Nanobody designs against a Polaribacter MerR family transcriptional regulator

Target sequence: MEYNIIASPLANSTYLQNIDYLEMHWSEKEVINFITKVSDIIIILKLSPETFKKWEKDKTIHKVEVLKQITLYYQIATKDVELLLFFNNLQDPNKLNEFLQ

Starting nanobody, numbered sequentially rather than by an antibody scheme: QVQLQESGGGLVQAGGSLRLSCAAAGRTYRVKIMGWFRQAPGKEREFVGTMNLIGGDTYYADSVKGRFIISRDNAKNTVYLQMNSLKPEDTAVYYCAAGHNLAVSSEEYYYWGQGTQVTVSS

Predicted complex (target, then binder):
């Protein structure tokens, strides 16, 4: 079975914000690495979305480290995987709870 | 940050073929989709087709599927739209667009070219 990938508006905006962050504070190489790793993760999610661990605060949400500084949060529905947020791990961790409520 | 320049538009007879080019310059590593839109006079801009630059997968609007083919030249940061079996209703200004997608349902196009006119005479 292959899942459809859906990206929330927040997932789309935080994806772009993290590209901006990596370009500004790291390098072009890190931007390319991030984009490539996200693409690889999406391939896995289409076939085996249970692969990555669950978030401790809400077991219906999964998380996967894309880079040391950036974590993807997602949920699994009947035929869909919903990308919720690309969280920059260096920002205030209370923002994570606020975004995912 | 990313500049797009279309070329290859013109006048062609119905049933004919035309190939459009879109050259990308600047921070091209930031975009992962490049696609084509068109707008006929008095109509809203409509999606034509797009290519995911990772892996090369393509997706087309039903109205052009089987007649239009998107391809690319990675060495030149250029995407092409091969338009075959052209019809008068294909007459429009064609725009190249670039952005990113996490899924088909979330394609985001942030950069746009100036457009190139395609006119298909009956």
């Amino acid at each position: 079975m292959e899942y459809n990938i859906i990206a929330s508006p927040l997932a789309n905006s935080t994806y772009l914000q993290n590209i901006d962050y990596l370009e500004m504070h790291w390098s072009e190489k890190e931007v390319i690495n991030f984009i490539t790793k996200v693409s690889d993760i999406i391939i896995i999610l289409k076939l085996s979305p249970e692969t990555f661990k669950k978030w401790e605060k809400d077991k219906t949400i999964h998380k996967v480290e894309v880079l040391k500084q950036i974590t993807l949060y997602y949920q699994i529905a009947t035929k869909d995987v919903e990308l919720l947020l690309f969280f920059n791990n260096l920002q205030d961790p209370n923002k994570l709870n606020e975004f995912l409520q | 940050q990313v500049q797009l320049q279309e070329s290859g538009g013109g006048l062609v007879q119905a049933g004919g073929s035309l190939r459009l080019s879109c050259a990308a310059a600047g921070r091209t590593y930031r975009v992962k989709i490049m696609g084509w839109f068109r707008q006929a006079p008095g109509k809203e801009r409509e999606f034509v087709g797009t290519m995911n630059l990772i892996g090369g997968d393509t997706y087309y609007a039903d109205s052009v599927k089987g007649r239009f083919i998107i391809s690319r030249d990675n060495a030149k940061n250029t995407v092409y739209l091969q338009m075959n079996s052209l019809k008068p209703e294909d007459t429009a200004v064609y725009y190249c667009a670039a952005g990113h997608n996490l899924a088909v349902s979330s394609e985001e196009y942030y950069y746009w070219g100036q457009g190139t006119q395609v006119t298909v005479s009956s």

All structures and outcomes here are computed predictions, and none has been tested experimentally.

Design 1. R30Y replaces a CDR1 arginine of the starting nanobody, the first baseline, that lies against target I19 and forms salt bridges with target D20 and E23. The predicted effect is strongly negative. No reliable binding pose emerges, probably because a neutral tyrosine cannot pair with the two acidic side chains.

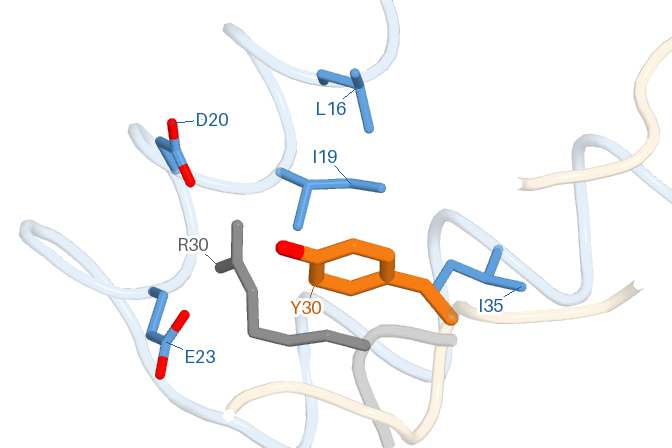
R30Y beside target I19, D20 and E23, with the old side chain gray, the new one orange and target residues blue. Throughout, dashed lines are the polar contacts of just the one model drawn; the discussion ignores those that don't recur across predictions.

Design 2. L102R changes a CDR3 leucine that packs against target A7, N12, Y15 and F86. This has a large negative predicted effect. The model cannot place the nanobody confidently, which suggests that this mostly nonpolar site resists burying a charge.

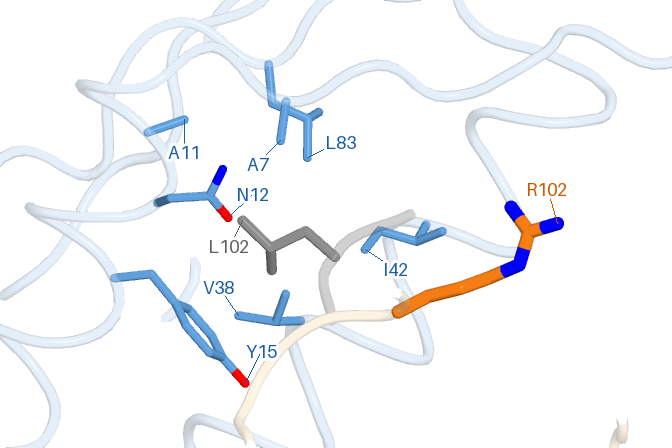
L102R laid onto the earlier pose, near target A7, N12 and Y15.

Design 3. I54P/L102M/Y110Q alters the same leucine, a CDR2 isoleucine that grazes target I35 and S39, and a CDR3 tyrosine resting on target L16. Together their predicted effect is negative. The pose is uncertain. Proline may constrain CDR2 and glutamine offers less nonpolar surface, but no single substitution can be blamed.

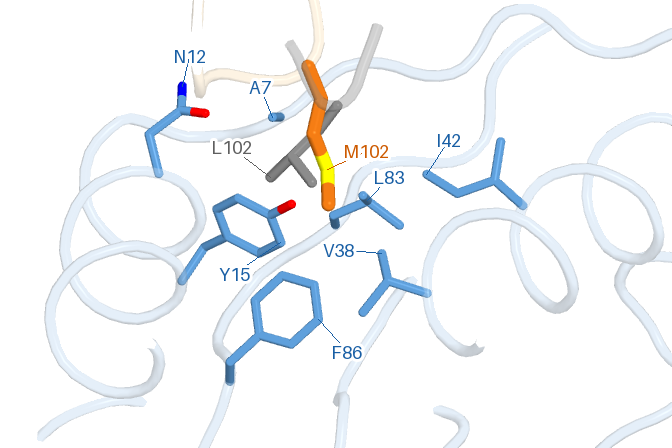
L102M among target A7, N12, Y15 and F86.

Design 4. K32A/G55H/G99W replaces a CDR1 lysine lying against target I35 and two glycines, in CDR2 and CDR3, with no consistent target contact. The predicted effect is positive, and all three enter the baseline. Binder H55 packs against target S39, D40 and I43 and hydrogen bonds to D40, while A32 only brushes target I35 and W99 has no steady partner. Binder I54 gains packing on target I35 and T36, and binder L102 on target A11. Histidine plausibly suits this mixed polar and nonpolar patch, though its share of the gain is not isolated.

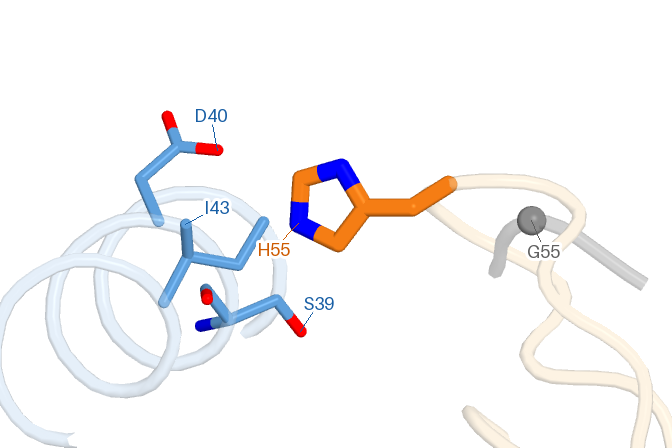
G55H beside target S39, D40 and I43.

Design 5. Y29W enlarges a CDR1 tyrosine that hydrogen bonds to target E23 and packs against target E23, E28, V31 and I32. Here the predicted effect is negative. Tryptophan keeps all those contacts, but binder L102 loses target A11 and L83. The bigger ring may shift how the nanobody sits.

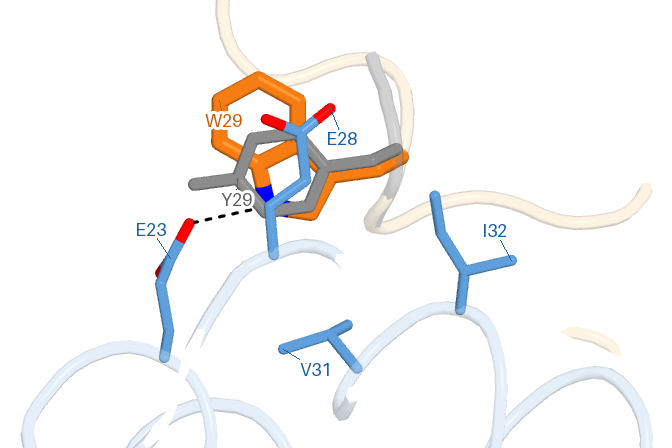
Y29W among target E23, E28, V31 and I32.

Design 6. H55N/S105W changes the histidine on target S39, D40 and I43, and a CDR3 serine just reaching target A7. The pair has a strongly negative predicted effect. No dependable pose is found. Asparagine may cover less of the helix, or tryptophan may crowd the strand around target A7.

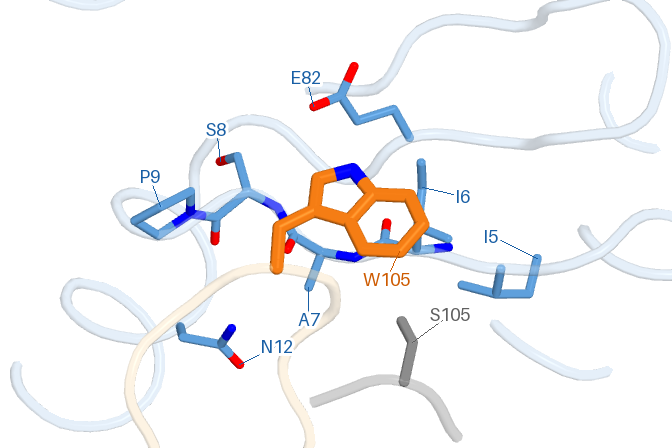
S105W laid onto the earlier pose, near target I5, A7 and N12.

Design 7. R30W replaces the arginine that touches target I19 and pairs with target D20 and E23. Its predicted effect is heavily negative. As with tyrosine, the complex has no clear pose, so a ring apparently cannot stand in for the charge.

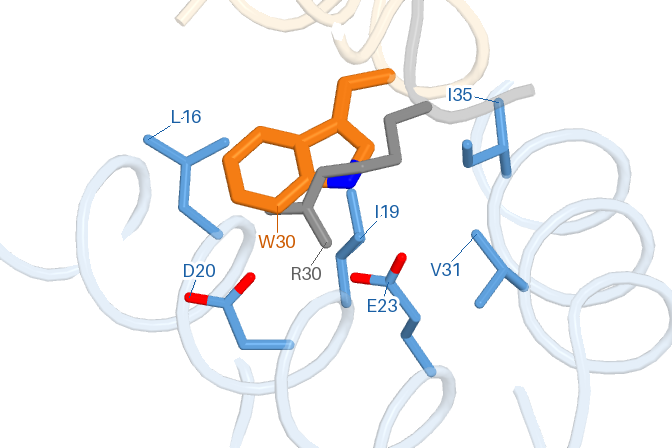
R30W near target I19, D20 and E23.

Design 8. R27K swaps a CDR1 arginine that packs against target E23 and forms a salt bridge with it. The predicted effect is positive, and K27 joins the baseline. Lysine keeps both interactions, so the contacts do not explain the gain.

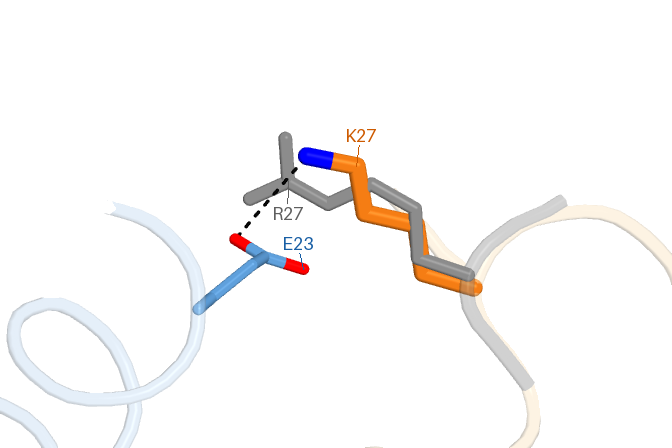
R27K beside target E23.

Design 9. H55I/L102T replaces the histidine that hydrogen bonds to target D40 and the leucine on target A7, Y15 and F86. A large negative effect is predicted. The pose becomes unreliable. Isoleucine's side chain cannot hydrogen bond, and threonine is shorter and more polar than leucine, so either could be responsible.

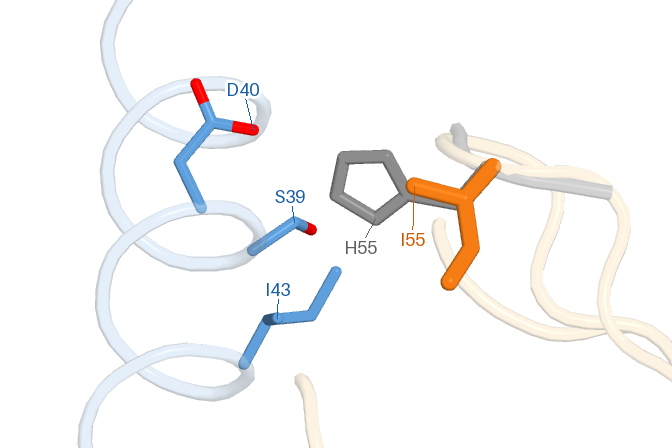
H55I laid onto the earlier pose, by target S39, D40 and I43.

Design 10. Y109F removes the hydroxyl from a CDR3 tyrosine resting on target L16. The predicted effect comes out negative. F109 has no steady target contact, and binder L102 leaves target A7, Y15 and F86 for S39. Binder N101 gains packing on target Y15, and binder H55 a hydrogen bond to target S39. The hydroxyl may help hold CDR3 in position.

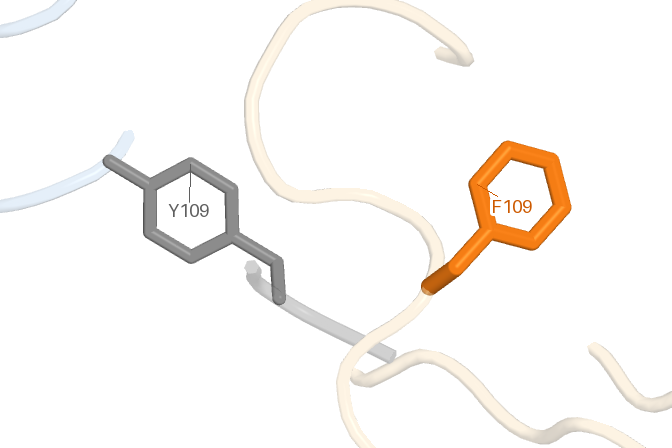
Y109F with the old binder laid onto the new pose and no target residue close enough to draw.

Design 11. L102R, now on the current baseline, replaces the leucine against target A7, Y15 and F86. The predicted effect is again strongly negative. Arginine only skims target I42, consistent with a charged group being excluded from the leucine's site.

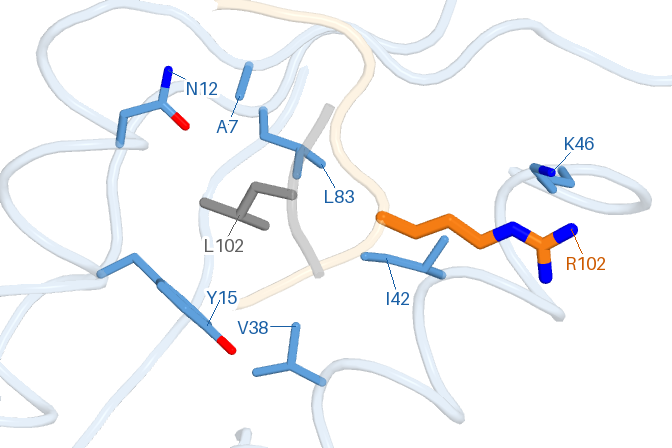
L102R near target A7, Y15 and I42.

Design 12. R30F/L102F changes both the arginine paired with target D20 and E23 and the leucine on target A7, Y15 and F86. Their combined predicted effect is sharply negative. F102 keeps the leucine's partners and adds target V38, I42 and L83. F30 lies against target I19 and E23 without salt bridges, and binder Y29 stops packing on target E23. Binder H55 gains a hydrogen bond to target S39, and binder N101 meets target V38. The lost charge is the likeliest cause, given designs 1 and 7, and F102 cannot be judged separately.

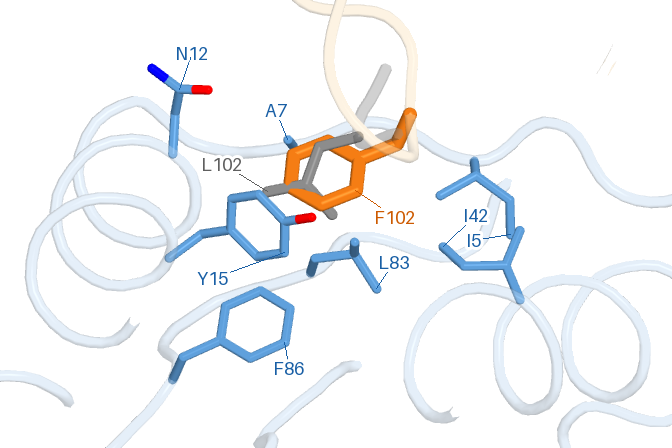
L102F among target A7, Y15, I42, L83 and F86.

Design 13. Y29N replaces the tyrosine spanning target E23, E28, V31 and I32. The substitution has a large negative predicted effect. No convincing pose remains, probably because a small amide cannot cover target V31 and I32 as a ring does.

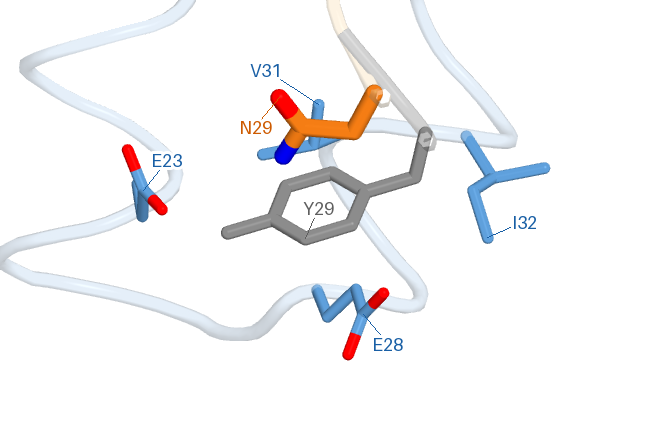
Y29N near target E23, E28, V31 and I32.

Design 14. K27R/H55R/Y109N changes the lysine paired with target E23, the histidine on target S39, D40 and I43, and the tyrosine on target L16. For this set, the predicted effect is strongly negative. R27 keeps the salt bridge, but R55 retains only target I43, and N109 hardly reaches target L16. Those losses and the reversal of design 8 may all contribute.

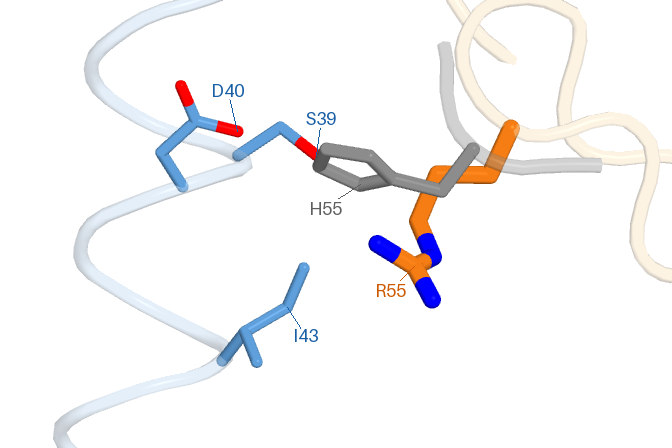
H55R beside target S39, D40 and I43.

Design 15. I54N/H55M replaces the CDR2 pair that covers target I35, T36, S39 and I43 and hydrogen bonds to target D40. The predicted effect is far into the negative. N54 only brushes target I35 and S39, and M55 keeps just target I43. This helix seems to favor a nonpolar residue followed by a hydrogen-bonding one, an order the substitutions reverse.

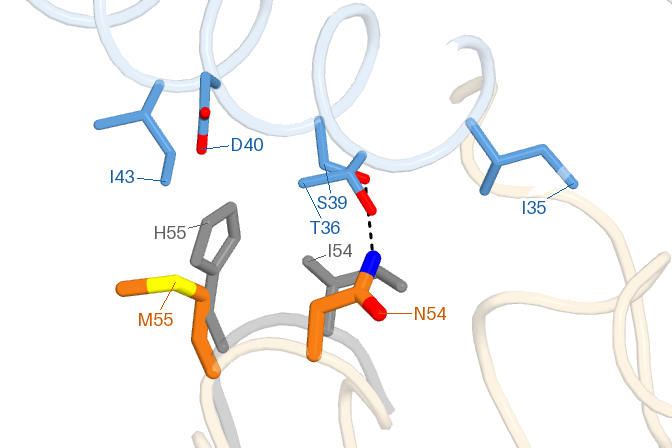
H55M and I54N along target I35, T36, S39, D40 and I43.

Design 16. Y29S shortens the side chain lying across target E23, E28, V31 and I32. Its predicted effect is strongly negative. The model finds no trustworthy pose, suggesting that a hydroxyl is of little use without the ring.

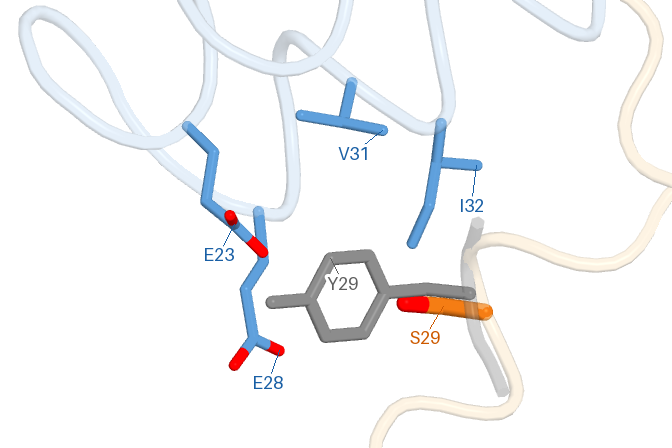
Y29S laid onto the earlier pose, near target E23, E28, V31 and I32.

Design 17. I54T/A103G/V104Y changes the isoleucine on target I35, T36 and S39, an alanine grazing target I5, I6, A7 and N12, and a valine just touching target N12. Overall the predicted effect is negative. T54 packs against and hydrogen bonds to target S39 but loses I35 and T36. G103 stays peripheral, and Y104 makes a backbone-to-backbone hydrogen bond with target A7. The new bonds may not repay the lost packing, though the substitutions cannot be separated.

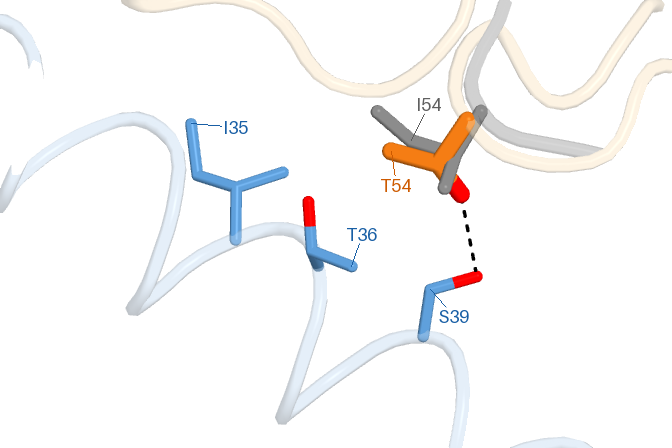
I54T beside target I35, T36 and S39.

Design 18. N101E/S106N replaces a CDR3 asparagine that hydrogen bonds to target S39 and a serine with no regular target contact. A positive effect is predicted, and both carry into the baseline. E101 keeps the hydrogen bond and packs against target S39 and I42, while N106 has no steady partner. Binder H55 gains a hydrogen bond to target S39, and the backbone of binder L102 gains one to target N12. Glutamate's longer reach is a plausible cause, but it is not tested alone.

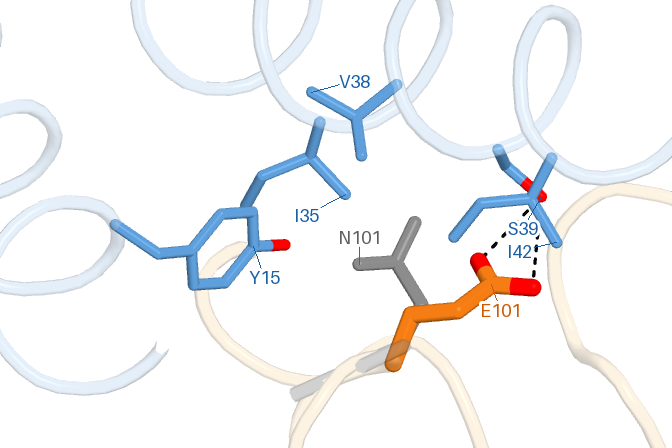
N101E near target Y15, S39 and I42.

Design 19. V104G removes a CDR3 side chain that has no consistent target contact in this baseline. The predicted effect is positive, and G104 is kept. Glycine makes no steady contact either, but binder H100 gains a hydrogen bond to target N12. A more flexible backbone may let the loop settle against the target.

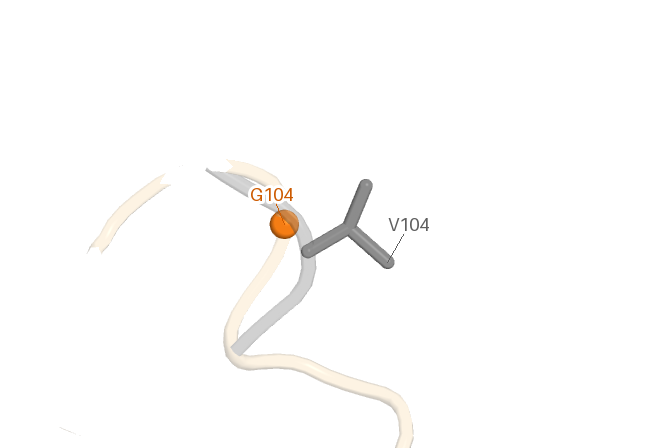
V104G, with no target residue close enough to draw.

Design 19 is the best overall. It carries R27K/K32A/G55H/G99W/N101E/V104G/S106N, has a confidently modelled interface, and its predicted effect relative to the start is strongly positive.

Final sequence: QVQLQESGGGLVQAGGSLRLSCAAAGKTYRVAIMGWFRQAPGKEREFVGTMNLIHGDTYYADSVKGRFIISRDNAKNTVYLQMNSLKPEDTAVYYCAAWHELAGSNEEYYYWGQGTQVTVSS

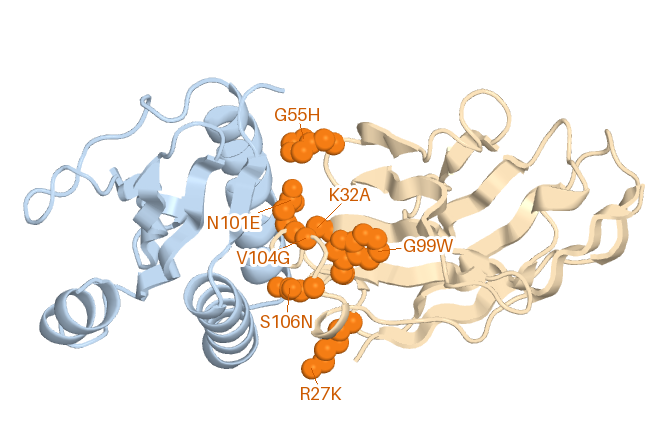
The final complex, with the target pale blue, the binder pale orange and side chains that differ from the start as orange spheres.

Against this target, the predictions favor positive charge in CDR1, with binder R30 pairing with target D20 and E23, and lysine preferred over arginine at binder position 27. At binder position 29 they favor tyrosine across target E23, E28, V31 and I32, with tryptophan worse and small polar residues far worse.

In CDR2 they favor nonpolar I54 on target I35, T36 and S39, followed by H55, which hydrogen bonds to target S39 and D40 and packs against I43. Both positions are only ever varied alongside other substitutions, so these preferences are less certain.

In CDR3 the favored design places L102 among target A7, A11, N12, Y15, L83 and F86, and Y109 on target N12 and L16. Binder H100 and E101 hydrogen bond to target N12 and S39 respectively, with glycine nearby at binder position 104. The predictions argue against aromatic replacements for binder R30, arginine at binder position 102 and removing the hydroxyl of binder Y109, even where other contacts are gained in exchange.